# Substitutions in an antibody Fv modelled against a DUF2867 domain-containing protein

The site on this alphaproteobacterial DUF2867 domain-containing protein poses a mixed chemical problem. Its loops carry both acidic and basic side chains, while the adjoining strands expose nonpolar ones, so a binder must accommodate opposite charges beside a hydrophobic surface. All structures and binding changes described here were computed, and none was measured experimentally.

Target sequence: MSKVQVLQRPPRKAQILGPVETLSYFDVRALPISRDLTAMQAWNIVMSRPLPGLALAFKIRDAVSSLFGVKKIGGFARSSGKEPVVGEKLDFFLIEGVSQDALILTERDRHLDVMTSITTTDGFLAITSSVVTHNLFGKLYMIPVGIAHKVIVTLMLARVSIALNTPSETLPSR

Starting Fv: VH: EVQLQQSGPELVKPGASVKISCKASGYTSTRSYMNWMKQSPEKSLEWIGEIYPSDGETTDNQKFKAKATLTVDKSSSTAYMQLKSLTSEDSAVYYCARIQLRYWGQGTSVTVSS VL: DIVLTQSPASLAVSLGQRATISCRASESLTGSQPKSLQWYQQKPGQPPKVLIYAATELESGVPARFSGSGSGTDFSLNIHPVEEDDIAMYFCQQLDNFPFTFGGGTKLEIK

Modelled complex:
Amino acid sequence: MSKVQVLQRPPRKAQILGPVETLSYFDVRALPISRDLTAMQAWNIVMSRPLPGLALAFKIRDAVSSLFGVKKIGGFARSSGKEPVVGEKLDFFLIEGVSQDALILTERDRHLDVMTSITTTDGFLAITSSVVTHNLFGKLYMIPVGIAHKVIVTLMLARVSIALNTPSETLPSR
Amino acid sequence: EVQLQQSGPELVKPGASVKISCKASGYTSTRSYMNWMKQSPEKSLEWIGEIYPSDGETTDNQKFKAKATLTVDKSSSTAYMQLKSLTSEDSAVYYCARIQLRYWGQGTSVTVSS
Amino acid sequence: DIVLTQSPASLAVSLGQRATISCRASESLTGSQPKSLQWYQQKPGQPPKVLIYAATELESGVPARFSGSGSGTDFSLNIHPVEEDDIAMYFCQQLDNFPFTFGGGTKLEIK
Repeated sequence: MSKVQVLQRPPRKAQILGPVETLSYFDVRALPISRDLTAMQAWNIVMSRPLPGLALAFKIRDAVSSLFGVKKIGGFARSSGKEPVVGEKLDFFLIEGVSQDALILTERDRHLDVMTSITTTDGFLAITSSVVTHNLFGKLYMIPVGIAHKVIVTLMLARVSIALNTPSETLPSR
Repeated sequence: EVQLQQSGPELVKPGASVKISCKASGYTSTRSYMNWMKQSPEKSLEWIGEIYPSDGETTDNQKFKAKATLTVDKSSSTAYMQLKSLTSEDSAVYYCARIQLRYWGQGTSVTVSS
Repeated sequence: DIVLTQSPASLAVSLGQRATISCRASESLTGSQPKSLQWYQQKPGQPPKVLIYAATELESGVPARFSGSGSGTDFSLNIHPVEEDDIAMYFCQQLDNFPFTFGGGTKLEIK
């Protein structure tokens, strides 16, 4: 069974908001995959199987964040069948880049900028996350959020591993 | 799953050029780098370079920059390595490999006759 | 260039015993790939076969008697118990920095 692994540098084809030393938050978690997946297929697999209790965690996070003027996430929505287009939204993210091997998503507000790169190169599904904060509130906000983010991404990737190894279920192989 | 089929053995004269092919079959993917290696008799493996099929970008080992040129034909899922100005020191088995060098071709023997 | 030094160059081991092959890198391996060291087995007339990727991860279809360990500059391949099918050359390789480099190899024989 493949394990989720932590990387120290961004994978090739991933994007981050700037040099690692300038980021307020940087994290890379990767999962070996045995099938040939596009980045969008990988995103759809991740988002089609919401974590138990994650919707509640997002509601709590959004309620706290609205008190401090941070944009709400609102939870997942499954995107099925849509072709990704740069400049359009995927859930609450802006699509800044899309190819078969990379999906680059951003959300920006006055407190912080977030970039998430999903890559499926070289037999690995990797989620690369970077954050730049704009003020003290953003910096303090990221301390607990960063810890939670690492846990959430690890669990999401672990569920992708299970979905890929479940025989004869739905397989987005194209 | 992924299989890499290399072109057959080459017997060539000094000064000539040779072009080795490496075709992916089974699952066809452009989402990994195609790597090339040289294995001389009695020597360890040497990495020549890599090419990314979807954009053609290469990273070359400086030792082989003047010797080897890497190209790819996306429509046929075939990568190529051209070796030029061959000498007896270029006699070796050449391998292609993908997905962090976890899937290797069968090798192509190049013999440069003196 | 990162130099990988394997030891020993040759190893003779009795069936059922443990074989340990060492690989030392001239620089610490800290990478954009999971623990960027791999181990290969190569038999005569064949391409190298990956045994261990990401320093410690067993490749699919490789027997569990193979294991990898180590980090930073010091890495090991263990074979326990050694079987007759294990007679081969073994190589380590780093994927941490360009150019990618290989160890000099270790020949494993049965006493």

Residues were numbered sequentially along each chain, without an antibody numbering scheme. Each mutant was compared with the parent sequence, meaning the best design up to that point.

## 1. VH Arg31Asn + VL Gln33Tyr

VH Arg31, in CDR-H1, formed a salt bridge with target Asp36, hydrogen-bonded to Gln100 and the backbones of Leu37 and Asp122, and lay against Leu37, Thr38 and Asp101. VL Gln33, in CDR-L1, only grazed target Leu7, Arg12 and Phe124.

Predicted binding was reduced, and the parent sequence was kept. The mutant could not be placed reliably on the target. Asparagine lacks the reach and charge of arginine, a plausible cause, although the two substitutions were not separated.

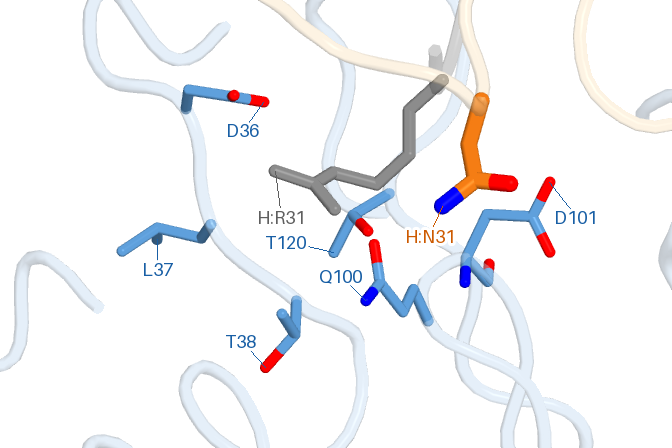
VH Arg31Asn is overlaid on the parent pose near target Asp36, Leu37, Thr38, Gln100 and Asp101, with the old side chain gray, the new one orange and target residues blue. Throughout, dashed lines are the polar contacts of just the one model drawn; the text follows the consensus of the predictions, so the two can differ.

## 2. VL Pro34Leu

VL Pro34, in CDR-L1, rested on the target strand residues Gln5, Leu7 and Phe124.

The mutant ranked lower and was discarded. Its binding mode was uncertain, but branched leucine may have fitted this surface less well than the proline ring, suggesting that hydrophobicity alone was insufficient.

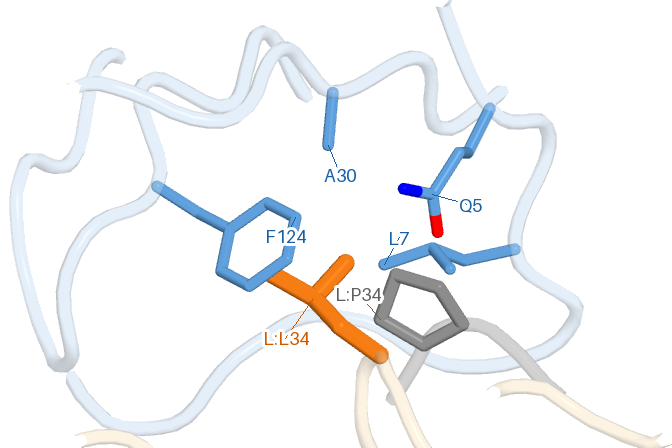
VL Pro34Leu is shown with target Gln5, Leu7, Ala30 and Phe124.

## 3. VH Met34Ile

VH Met34, in CDR-H1, had no persistent contact with the target.

Predicted affinity increased, and the substitution entered the parent sequence. Isoleucine made no persistent contact either, so the interface did not explain the result. This position usually faces the domain core, where a β-branched residue might steady the loop.

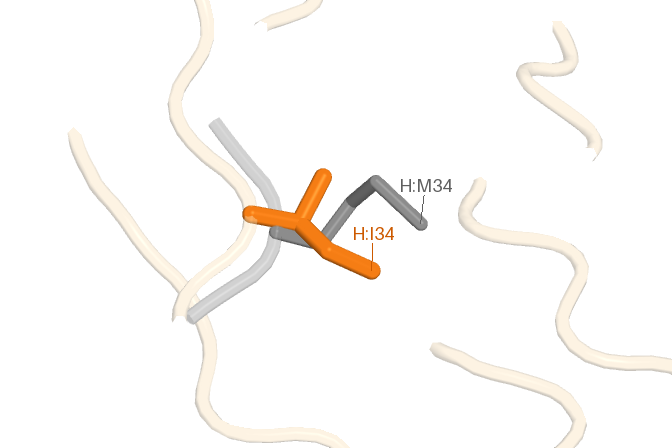
VH Met34Ile is shown with no target residue near enough to draw.

## 4. VL Ser32Gly

VL Ser32, in CDR-L1, made only glancing contact with target Leu7, Gln8, Arg9 and Pro10.

The result was a predicted loss, and serine was retained. No dependable pose emerged. Glycine removes a hydroxyl group and adds backbone freedom, either of which could have unsettled the loop.

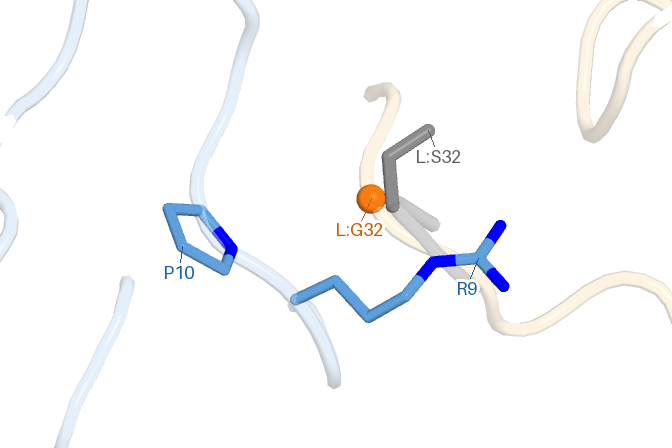
VL Ser32Gly is shown beside target Arg9 and Pro10.

## 5. VL Phe98Trp

VL Phe98, in CDR-L3, lay against target Arg12.

This mutant ranked far lower and was not pursued. Its placement was unresolved. Tryptophan generally pairs well with arginine, but the larger ring may have been too bulky for a position that typically also borders VH.

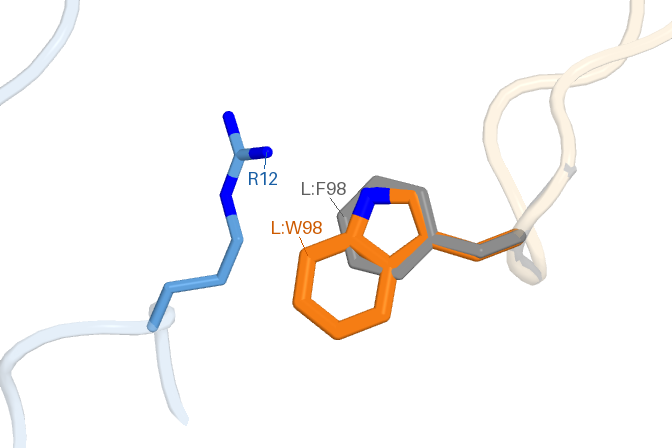
VL Phe98Trp is overlaid on the parent pose next to target Arg12.

## 6. VL Lys35Arg

VL Lys35, in CDR-L1, did not engage the target consistently.

A large predicted gain followed, and the mutant became the parent sequence. VL Arg35 packed against target Phe124. Nearby, the VL Pro34 backbone gained a hydrogen bond to target Gln5, and VL Ser32 settled against target Arg9. VH Ser32 exchanged its hydrogen bond to target Asp122 for packing contact. Since the charge was conserved, the benefit probably came from the longer, flat-ended side chain, whose guanidinium group suits an aromatic ring.

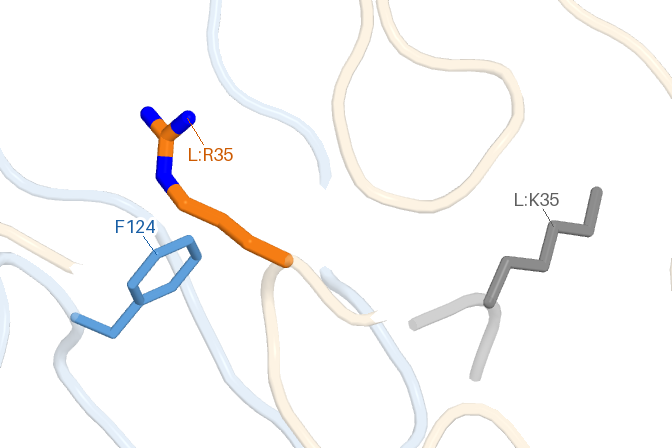
VL Lys35Arg is shown with target Phe124, the previous binder being overlaid on the new pose.

## 7. VH Ile99Asn + VL Pro34Tyr

VH Ile99, in CDR-H3, contacted target Asp122. VL Pro34 lay on target Leu7 and Phe124, with its backbone hydrogen-bonded to Gln5.

Predicted binding was improved, and both substitutions were carried forward. VH Asn99 still contacted target Asp122. VL Tyr34 kept the proline's contacts and extended to target Pro11, Ala30, Asp122 and Ala126. VH Tyr52 lost its packing on target Thr121, and VL Glu57 its salt bridge with target Lys3. A broad ring plausibly suited the largely nonpolar patch, and an amide the neighboring aspartate, but this mutant alone could not apportion the credit.

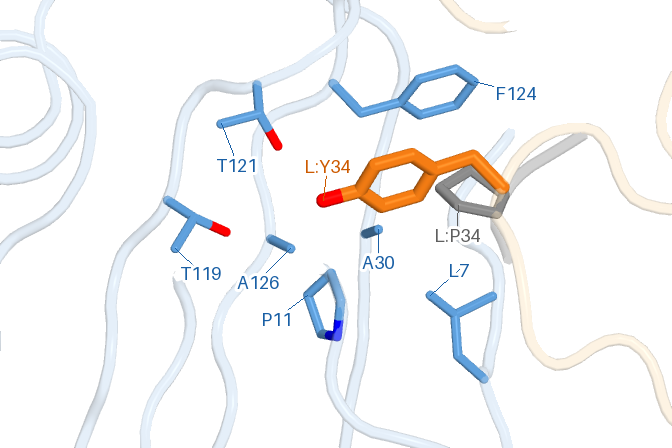
VL Pro34Tyr is shown among target Leu7, Pro11, Ala30, Thr119, Thr121, Phe124 and Ala126.

## 8. VL Asp96Ile

VL Asp96, in CDR-L3, hydrogen-bonded through its backbone to target Arg9.

Predicted affinity decreased sharply, so aspartate was kept. The complex could not be modelled with confidence. Although the bond involved the backbone, isoleucine may have distorted the loop or removed a useful negative charge near the arginine.

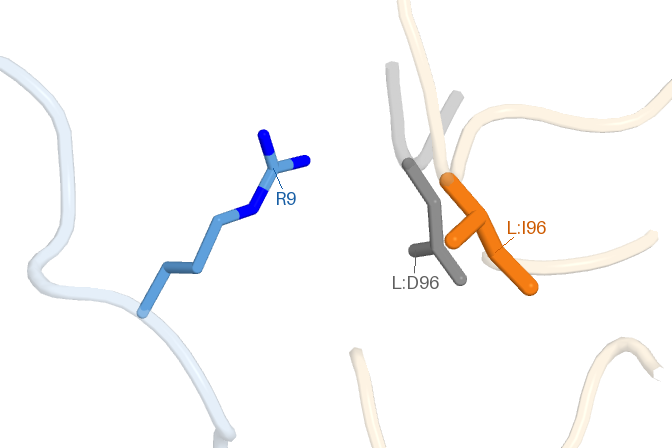
VL Asp96Ile is shown with target Arg9.

## 9. VH Tyr33Arg

VH Tyr33, in CDR-H1, packed against target Arg12 and made a backbone hydrogen bond to Asp122.

The substitution brought a large predicted loss and was rejected. No reliable binding mode was obtained. Replacing an aromatic ring with a cation beside target Arg12 and Lys13 probably traded favorable packing for repulsion.

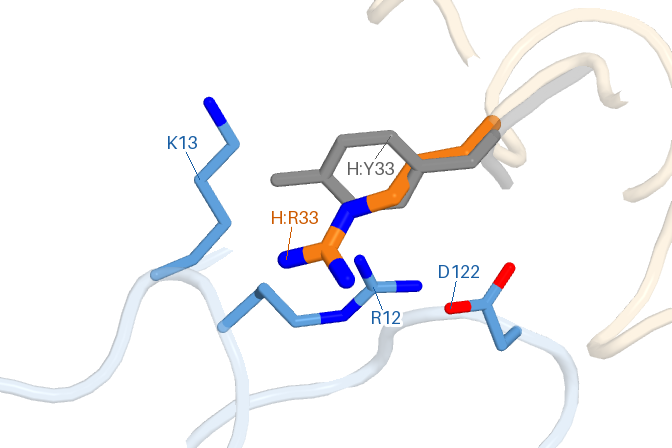
VH Tyr33Arg is overlaid on the parent pose near target Arg12, Lys13 and Asp122.

## 10. VL Gln33Gly + VL Tyr34Pro

VL Gln33 brushed target Leu7 and Arg12. VL Tyr34 spanned the patch around target Leu7, Pro11, Ala30 and Phe124 and hydrogen-bonded to Gln5 through its backbone.

Predicted binding was greatly reduced, and neither substitution was adopted. VL Gly33 just reached target Leu7, while the restored VL Pro34 covered only Leu7 and Phe124 and lacked the bond to Gln5. The smaller footprint was a likely cause, though glycine could also have contributed.

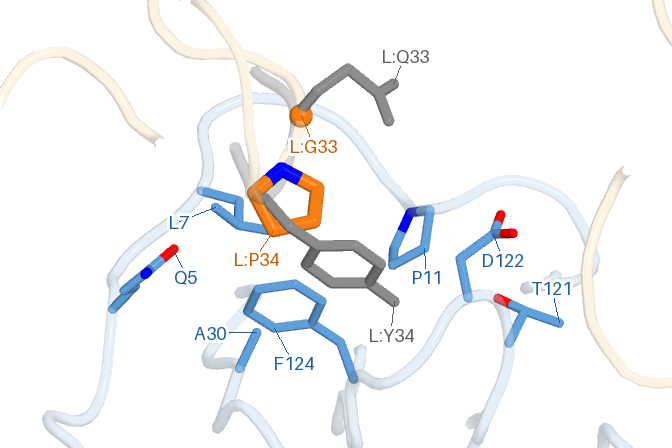
VL Gln33Gly + VL Tyr34Pro are shown with target Gln5, Leu7, Pro11, Ala30, Asp122 and Phe124.

## 11. VL Gln33Gly

VL Gln33, with its marginal contacts to target Leu7 and Arg12, was here replaced alone.

The mutant ranked lower, leaving the parent sequence in place. VL Gly33 skimmed target Gln5, Val6 and Leu7. VL Ser32 left target Arg9 and hydrogen-bonded to the backbones of Val6 and Gln8, VL Tyr34 lost target Pro11, and VH Gln100 gained a hydrogen bond to target Asp122. Glycine apparently let CDR-L1 shift unfavorably despite the new bonds. The milder decline than in mutant 10 suggested that VL Tyr34 mattered in its own right.

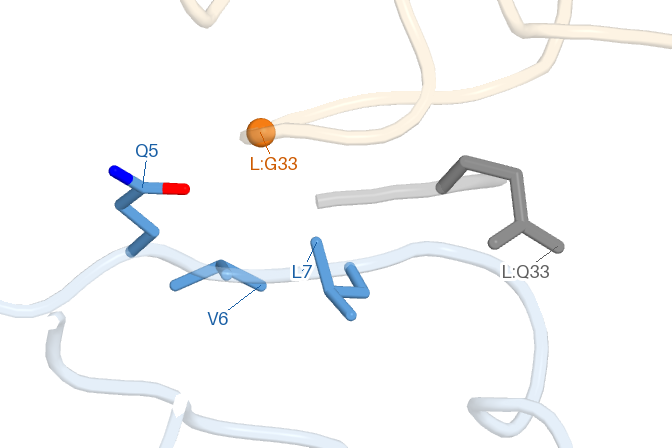
VL Gln33Gly is shown with target Gln5, Val6 and Leu7, the parent being overlaid on the mutant pose.

## 12. VL Asp96Glu

VL Asp96, whose backbone bonded to target Arg9, was lengthened by a methylene group.

Predicted binding was essentially unchanged, and the parent sequence stood. VL Glu96 preserved the hydrogen bond, and VL Glu57 regained its salt bridge with target Lys3. Together with mutant 8, this suggested that an acidic, non-β-branched residue mattered more than its exact length.

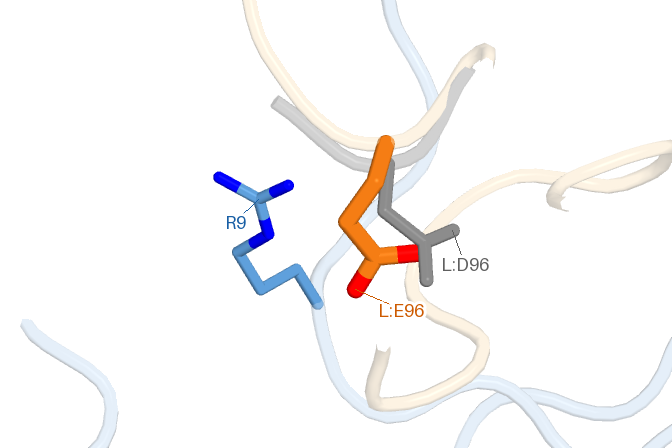
VL Asp96Glu is shown with target Arg9.

## 13. VL Phe98Asp

In this parent sequence, VL Phe98 touched target Arg12 only lightly.

Predicted affinity decreased steeply, and phenylalanine was retained. VL Asp98 nevertheless formed a salt bridge with target Arg12, and VH Tyr52 regained target Thr121, while VL Ser32 lost its hydrogen bond to target Arg9. Because tryptophan had also fared poorly, phenylalanine probably filled a snug space between the variable domains, a role for which an ion pair could not compensate.

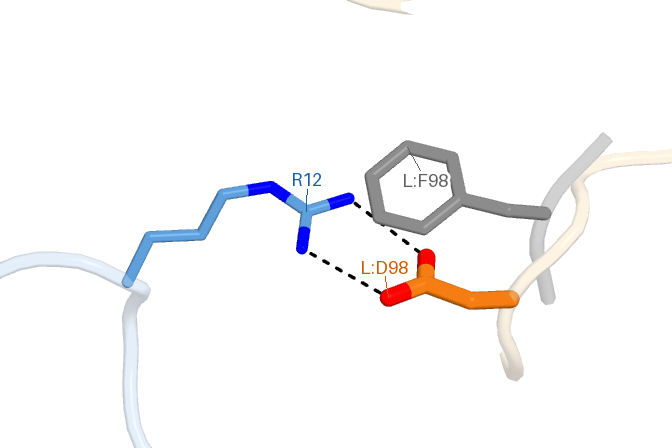
VL Phe98Asp is shown with target Arg12.

## 14. VH Asn99Ile

VH Asn99, which lay against target Asp122, was returned to the starting residue.

The reversion ranked far lower and was set aside. VH Ile99 scarcely reached target Asp122. In the other chain, VL Ser32 lost its packing on target Arg9, and VL Tyr34 lost both target Leu7 and the bond to Gln5. Asparagine thus contributed in this background, perhaps because a small polar residue beside the aspartate let both chains seat properly.

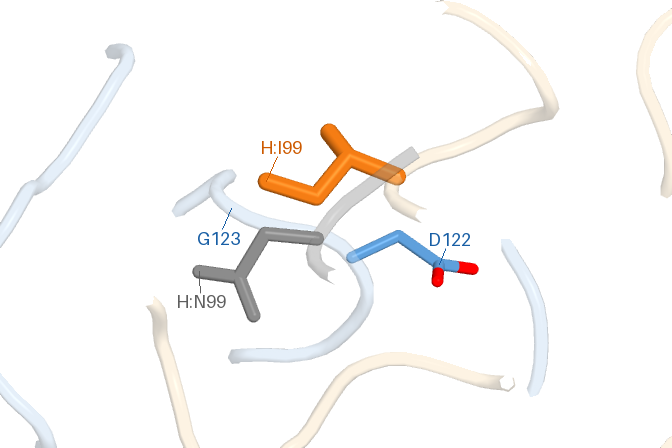
VH Asn99Ile is shown with target Asp122 and Gly123.

## Final design and preferences of the site

The best design was mutant 7, carrying VH Met34Ile + VH Ile99Asn + VL Pro34Tyr + VL Lys35Arg. It ranked far higher than the starting Fv, and its interface was modelled with confidence.

Final Fv: VH: EVQLQQSGPELVKPGASVKISCKASGYTSTRSYINWMKQSPEKSLEWIGEIYPSDGETTDNQKFKAKATLTVDKSSSTAYMQLKSLTSEDSAVYYCARNQLRYWGQGTSVTVSS VL: DIVLTQSPASLAVSLGQRATISCRASESLTGSQYRSLQWYQQKPGQPPKVLIYAATELESGVPARFSGSGSGTDFSLNIHPVEEDDIAMYFCQQLDNFPFTFGGGTKLEIK

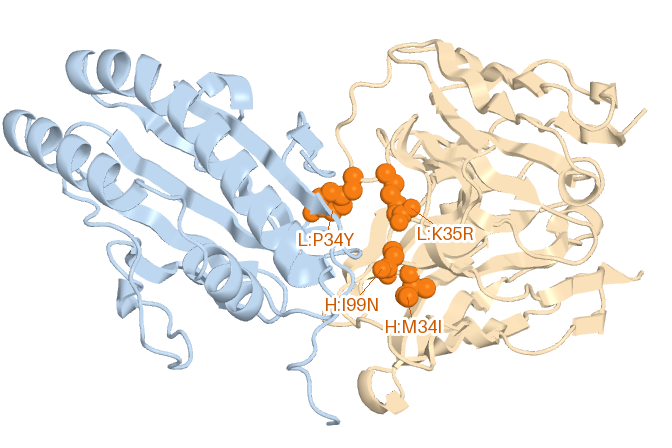
The final complex is shown with the target pale blue, the binder pale orange and the side chains that differ from the start as orange spheres.

At the target's strand surface around Leu7 and Phe124, the predictions favored a broad aromatic ring at VL 34 and arginine at VL 35. Beside target Asp122 they favored the small polar VH Asn99, and away from the target, isoleucine at VH 34.

The target's basic loop was best met by an acid at VL 96, near Arg9, and by aromatic VH Tyr33 and VL Phe98, near Arg12. The final model also paired VH Glu50 with target Arg12, VH Asp55 and Glu57 with target Lys13, VH Tyr52 with target Asp101, and VH Arg31 with target Asp36, although none of these binder residues was varied alone.

The predictions disfavored glycine at VL 32 or 33, leucine at VL 34, isoleucine at VL 96 or VH 99, and arginine at VH 33. They also disfavored replacing VL Phe98 with either a larger ring or an acid, even when a new salt bridge resulted.